# Mutating a minibinder against aspartate kinase

The target is an aspartate kinase from Bacillota, an enzyme that phosphorylates aspartate.

Target sequence: MNLEPVITTVNDITLVTLQNCPSEFSFIADLFQKISDCGVNVDMISLAPTQGAFTSISFTISDNDLDKILSFTSNLRDTSNIKTIVSSGNCKISVYDQKMKETPGVAAKVFDAAAKIDTDIRLITTSEVDISLLITAADFDQTLHEIEKVMHITK

The binder is a helical, 66-residue minibinder that starts as: SEAAAEAKALKKLDEILTELEGRPLSKEELEDIRGYLIALRERFKDNPKVDSFIDIVMAAVDKQAQ

Structure prediction before any mutation:
Amino acid sequence: MNLEPVITTVNDITLVTLQNCPSEFSFIADLFQKISDCGVNVDMISLAPTQGAFTSISFTISDNDLDKILSFTSNLRDTSNIKTIVSSGNCKISVYDQKMKETPGVAAKVFDAAAKIDTDIRLITTSEVDISLLITAADFDQTLHEIEKVMHITK
Amino acid sequence: SEAAAEAKALKKLDEILTELEGRPLSKEELEDIRGYLIALRERFKDNPKVDSFIDIVMAAVDKQAQ
């Protein structure tokens, strides 16, 4: 059965990047427990490979949830050497395609589409069947158009 | 247009339901359909017509998977 690709989009996304985090995973687990305790859902998470005692962590939340974690992030900034960088108003484009399980190069086609217009890609997550790109609002319309074109989505 | 996308989605859902009613599908085929339906539900989350048809197709998947 031939199941066509599905593209979904989400607006109003805040990217939070924490630099100089302790690399011990107990710290990271506690961090996300505390974010969950604020009633905030985390979507995309990225952890850089450790190169010593410290690492960098990025994650996304809805713009509407930023105020719920502000005292937490302010406390981190005040009580540690952790640097907090926040970027709001981003967009996510997700491509679901079951052909990815057995066909190499689907991700490369999506990346080539974004590269064609020099998209500022801020975060990438993938699964066996899904590619999600976090991008700026300024790049959204053109990037979506190019991805739809290479995935052959008829509008 | 959203109208064209809706019509295409409803046609695909009907094709999937016809296959489910016409033959036993493999475990892999059922898993692929389930993943597709989940993605399609997100794409059309504000469209009750598509959402309702997805419910019907998902129930048929669940029945065959028993």

The site spans the target's N-terminal loop and strand, from Met1 to Thr8, along with strand residue Tyr96, helical Gln98 and Lys101, and the C-terminal tail. The binder faces it with helices 1 and 2.

All structures and binding effects here come from computation rather than experiment. Each mutant is built from and compared with the current lead, initially the starting design.

## I33V + E42N + R43M

On binder helix 2, Ile33 touches target Met1, Glu42 meets target Thr8, and Arg43 lies against target Val6, near the target's positive Lys155. This mutant is far less likely to bind, by the model. No reliable complex emerges, so any benefit from easing charge repulsion is hidden, and no single mutation can be blamed.

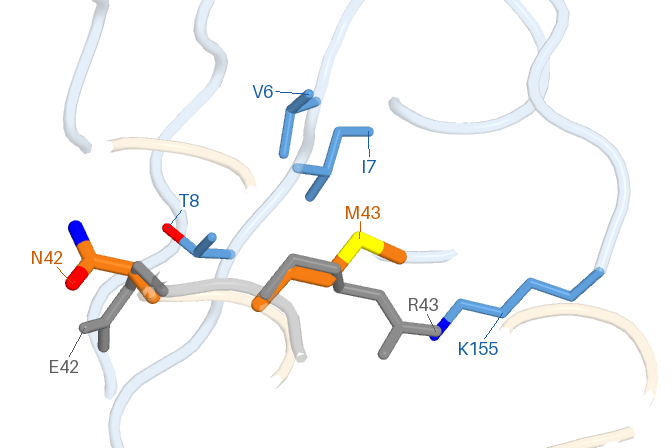
R43M and E42N beside target Val6, Ile7, Thr8 and Lys155, with old side chains gray, new ones orange and target residues blue. Only one of the repeated predictions is pictured each time, with dashes for its possible hydrogen bonds; the discussion ignores those that don't recur across predictions.

## L40A + E42H

Leu40, also on binder helix 2, grazes target Val6, while binder Glu42 rests on target Thr8. The pair is predicted to diminish binding sharply. The binder cannot be placed with confidence, leaving no contacts to explain the loss.

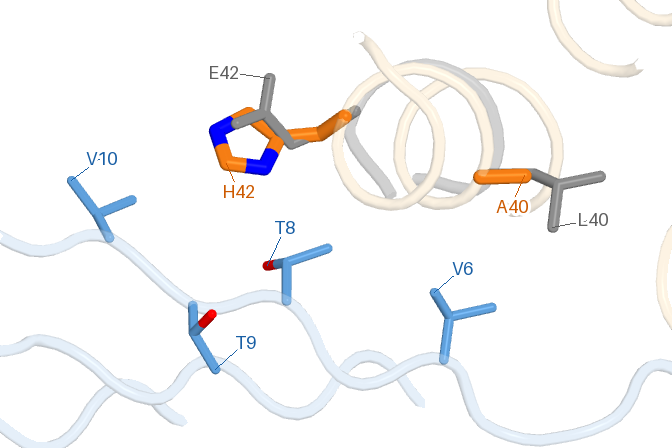
E42H and L40A near target Val6, Thr8, Thr9 and Val10.

## I33V + R43P

These mutations alter binder Ile33, on target Met1, and binder Arg43, on target Val6. The result is expected to be a weaker binder. Both new residues keep those partners, so contacts do not explain the drop, though proline may strain helix 2.

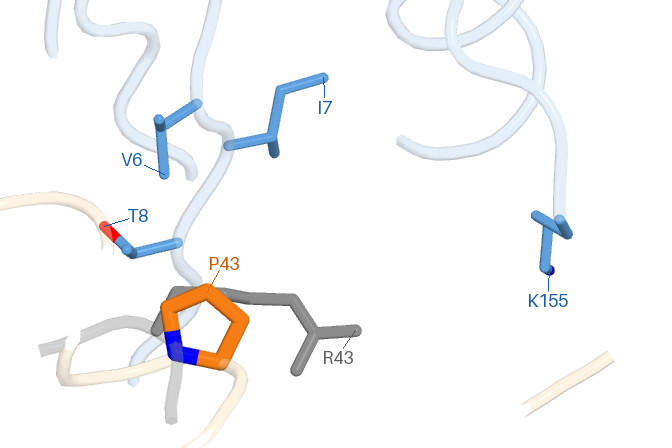
R43P with target Val6, Ile7, Thr8 and Lys155.

## K12N + E42K

Lys12 on binder helix 1 hydrogen-bonds to the backbone of target Asn2, and binder Glu42 contacts target Thr8. Together the mutations are predicted to boost binding, and this becomes the current lead. Asn12 only brushes target Glu4, and Lys42 scarcely reaches target Thr8. These thinner contacts do not account for the gain, and neither mutation can take sole credit.

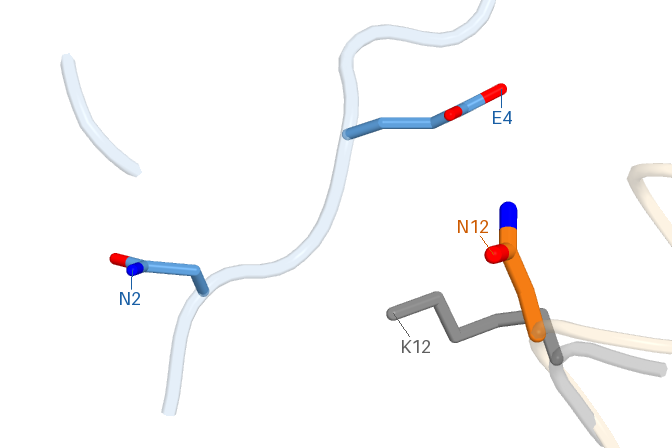
K12N beside target Asn2 and Glu4.

## E19Y

Glu19 on binder helix 1 lies against target Met1. With tyrosine there, the design is less likely to bind, by the model. Tyr19 still touches Met1 and finds no new partner; perhaps a bulky ring fits this spot poorly.

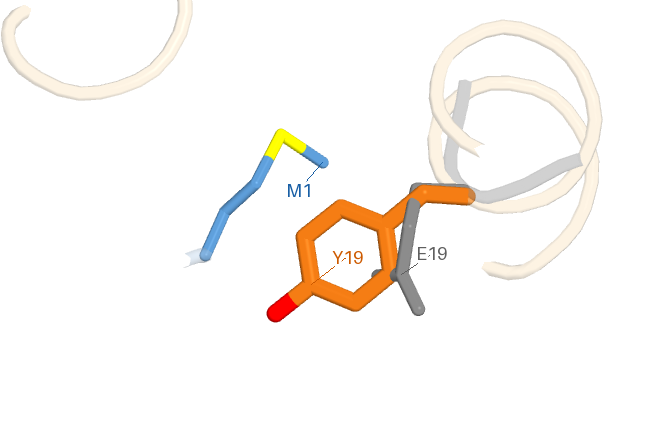
E19Y next to target Met1.

## N12R + E19V

Binder Asn12 lightly touches target Glu4, and binder Glu19 meets target Met1. Predicted binding is essentially unchanged, so the current lead stays.

Arg12 hydrogen-bonds to the target's Asn2 backbone and forms a salt bridge with its Glu4, while Val19 keeps the Met1 contact. Binder Tyr36 also gains a hydrogen bond to Glu4, but binder Lys8 loses its salt bridge there. The gains and losses may cancel.

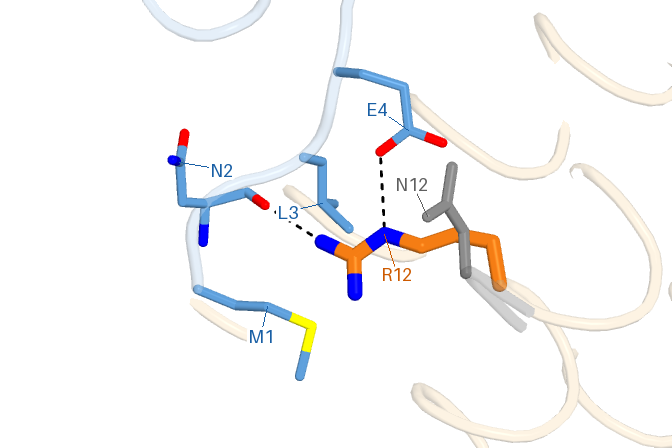
N12R alongside target Met1, Asn2, Leu3 and Glu4.

## I33V + Y36W + L40M

Along binder helix 2, Ile33 contacts target Met1 and Leu40 skims target Val6. Between them, Tyr36 rests on target Leu3 and Val6 and makes a backbone hydrogen bond to target Tyr96. The mutant is expected to be a stronger binder, and all three mutations carry forward.

Trp36 keeps those contacts, packs against Tyr96 and hydrogen-bonds to the backbone of target Glu4. Val33 reaches both Met1 and Leu3, Met40 settles on Val6, and binder Leu25 joins in at Met1. Fuller coverage of this hydrophobic patch probably helps, although each mutation's share is unknown.

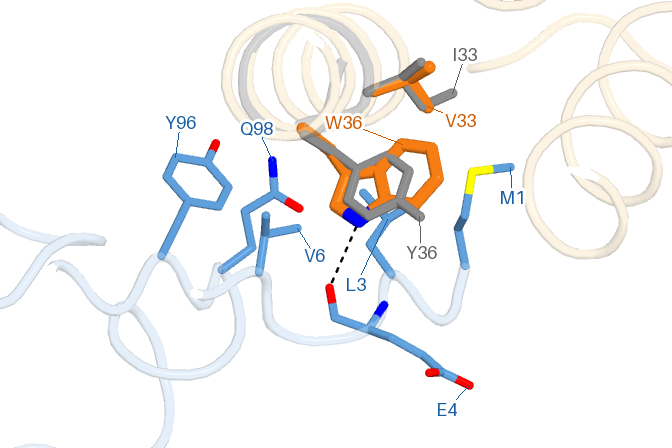
Y36W and I33V among target Met1, Leu3, Glu4, Val6, Tyr96 and Gln98.

## G35N

Gly35 on binder helix 2 makes only glancing contact with target Tyr96 and Gln98. Asparagine is predicted to diminish binding. It presses on Tyr96, and binder Ile16 gains target Met1. However, binder Trp36 loses its packing on target Val6 and its backbone hydrogen bond to Tyr96, and binder Lys8 loses its salt bridge. A side chain here may nudge the helix out of position.

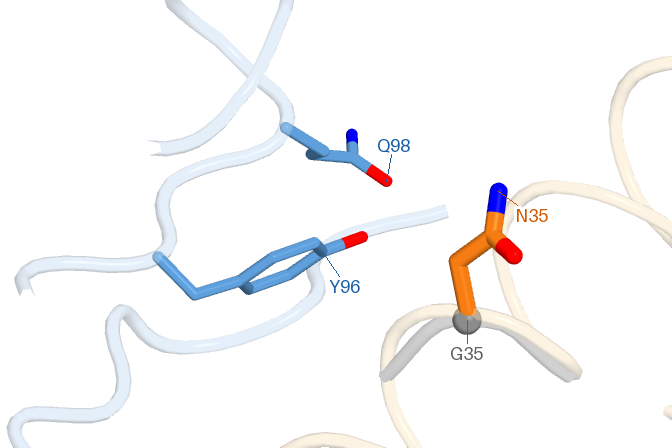
G35N facing target Tyr96 and Gln98.

## R23V + A39N

Arg23, in a binder loop, brushes target Met1, while Ala39 on helix 2 nestles against target Val6 and Tyr96. By the model, this mutant is much less likely to bind. It has no dependable bound structure. A larger, polar residue may suit Ala39's hydrophobic surroundings badly, but R23V could also contribute.

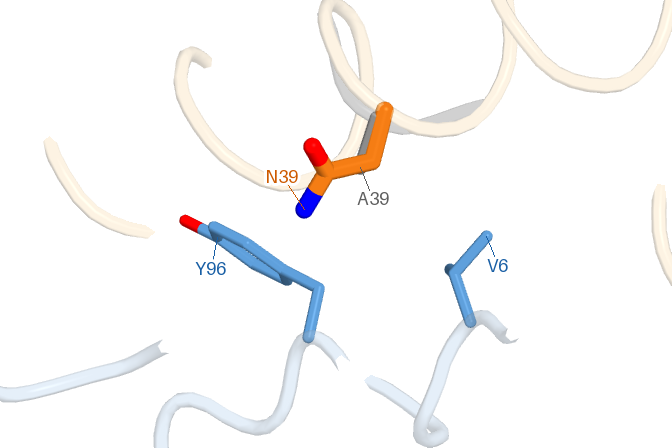
A39N laid onto the earlier design's pose, with target Val6 and Tyr96.

## K8A

Lys8 on binder helix 1 forms a salt bridge with target Glu4. Trimming it to alanine is predicted to boost binding, making this the current lead.

Ala8 touches target Thr154. Binder Asn12 now packs against target Glu4 and hydrogen-bonds to the target backbone at Asn2 and Glu4, although binder Trp36 loses target Val6. Removing the long lysine may let helix 1 sit closer, a fit apparently worth more than the salt bridge.

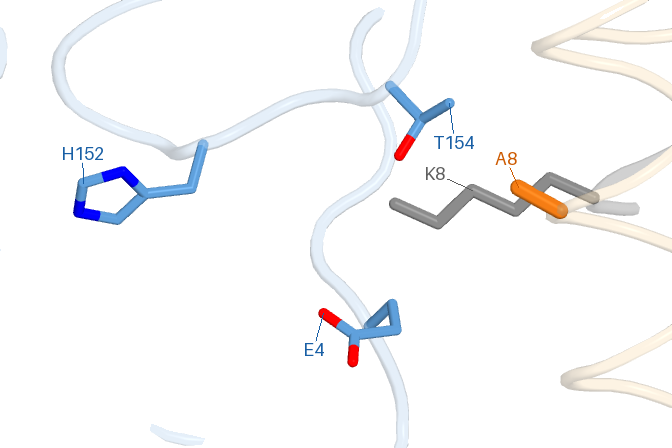
K8A near target Glu4, His152 and Thr154.

## S1Y + D32H + W36M

The binder's terminal Ser1 shares a backbone hydrogen bond with target Lys155. Binder Asp32, on helix 2, hydrogen-bonds to target Gln98 and pairs with the charge of target Lys101. Binder Trp36 engages target Leu3, Glu4 and Tyr96. A far weaker binder is expected, and no convincing complex forms. Losing both the negative charge and the aromatic ring plausibly removes important anchors.

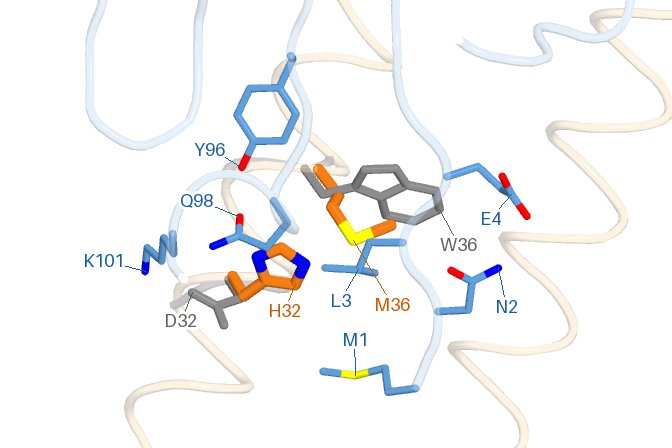
D32H and W36M laid onto the earlier design's pose, with target residues including Leu3, Glu4, Tyr96, Gln98 and Lys101.

## N12K + D51T + F53M

Binder Asn12 holds the target backbone at Asn2 and Glu4, whereas Asp51 and Phe53 on binder helix 3 have no lasting target contact. The combination is predicted to diminish binding. Lys12 keeps only the Asn2 bond, binder Ala8 leaves target Thr154, and binder Glu29 leaves target Met1. Thr51 and Met53 remain off the interface but could affect the binder's fold.

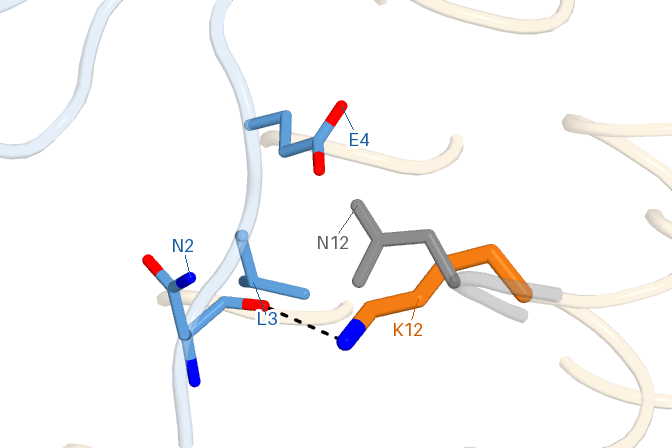
N12K beside target Asn2, Leu3 and Glu4.

## I16Y + R43F

Ile16 on binder helix 1 sits against target Met1 and Leu3, and binder Arg43 against target Val6. This mutant is expected to be a much weaker binder. Its placement is uncertain, so crowding by the new rings is only a possible explanation.

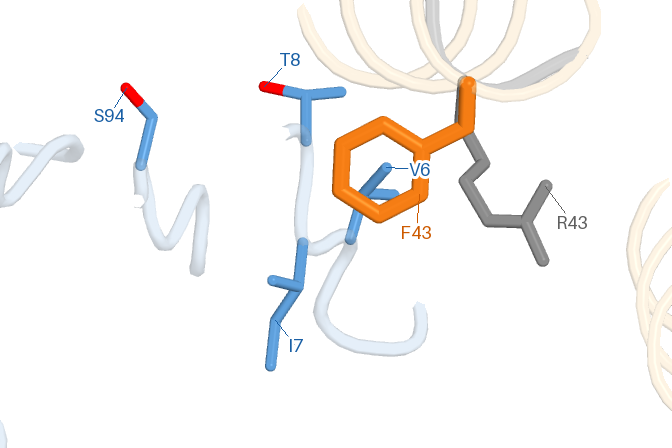
R43F laid onto the earlier design's pose, with target Val6, Ile7, Thr8 and Ser94.

## N12D + G35A + R43K

Binder Asn12 bonds to the target backbone, binder Gly35 grazes target Tyr96, and binder Arg43 contacts target Val6. The model makes this mutant far less likely to bind.

Ala35 packs against Tyr96 and Lys43 against target Val6 and Thr8, but Asp12 hardly reaches target Glu4, and binder Glu29 loses target Met1. Aspartate lacks asparagine's side-chain hydrogen-bond donor and may be repelled by Glu4, while Ala35 could add crowding.

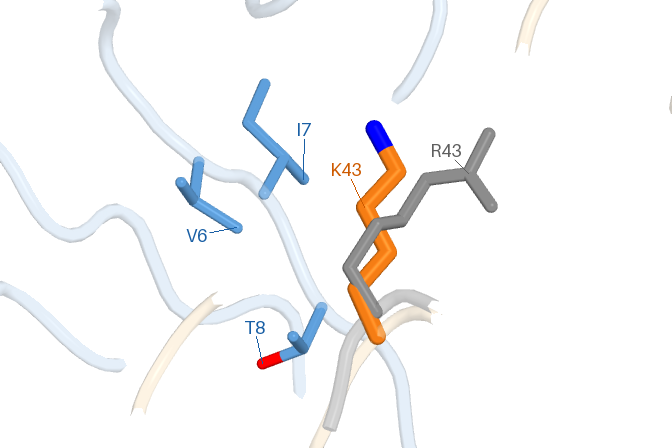
R43K next to target Val6, Ile7 and Thr8.

## E28Y + R43M

Near opposite ends of binder helix 2, Glu28 skims target Lys101 and Arg43 rests on target Val6. Replacing both is predicted to diminish binding greatly, with no trustworthy pose to show why. Both mutants containing R43M fare badly, which casts suspicion on it without isolating it.

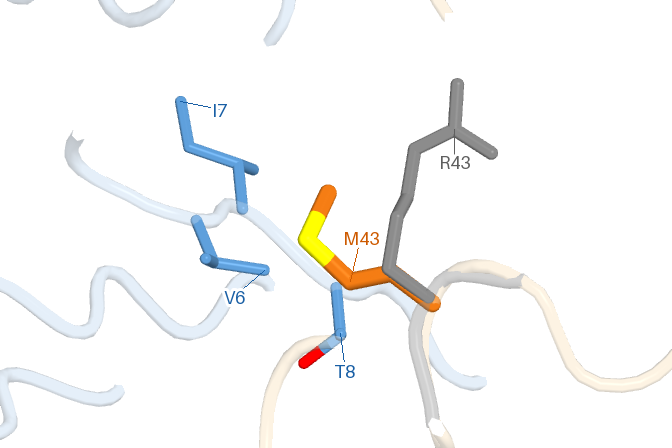
R43M laid onto the earlier design's pose, with target Val6, Ile7 and Thr8.

## I16M + A39L + M40V

Binder Ile16 covers target Met1 and Leu3. Binder Ala39 and Met40 share target Val6, with Ala39 also touching target Tyr96. The result is expected to be a far weaker binder and cannot be positioned reliably. Leucine may overfill the space at position 39, and beta-branched valine is less suited to a helix than methionine.

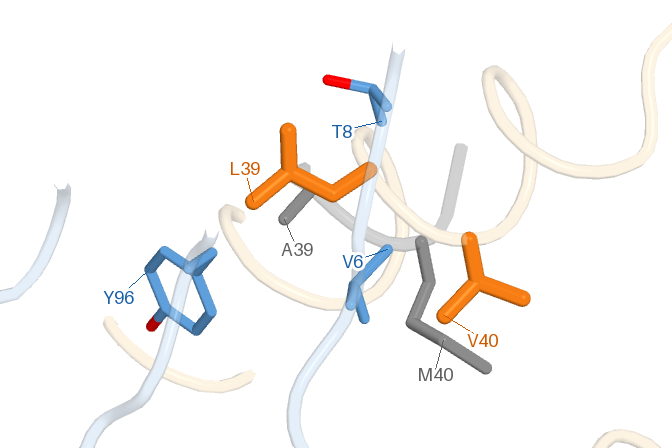
A39L and M40V near target Val6, Thr8 and Tyr96.

## The final design: K8A + K12N + I33V + Y36W + L40M + E42K

The best design is the current lead established by K8A, and it is expected to be a far stronger binder than the start, with a confidently modelled interface.

Final sequence: SEAAAEAAALKNLDEILTELEGRPLSKEELEDVRGWLIAMRKRFKDNPKVDSFIDIVMAAVDKQAQ

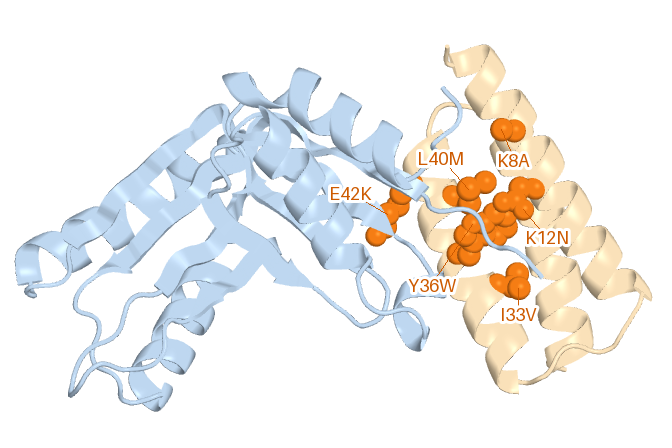
The whole final complex, with the target pale blue, the binder pale orange and side chains that differ from the start as orange spheres.

## What this target wants from a binder

The predictions favor hydrophobic coverage of target Met1, Leu3, Val6 and Tyr96, supplied by binder Ile16, Leu25, Val33, Trp36, Ala39 and Met40. Polar anchors complete the fit: a neutral amide at binder position 12 bonds to the target's N-terminal backbone, and an acid at position 32 meets target Gln98 and Lys101.

They also favor small residues at close approaches, with alanine at binder position 8, glycine at 35 and, less certainly, alanine at 39. Binder Arg43 is worth keeping against target Val6, since every mutant replacing it fares worse, though always alongside other mutations.

The clearest things to avoid in the binder are tyrosine at 19 and asparagine at 35. Combined mutations also argue against an acid at 12, extra bulk at 16 or 39, and removing Asp32 and Trp36 together.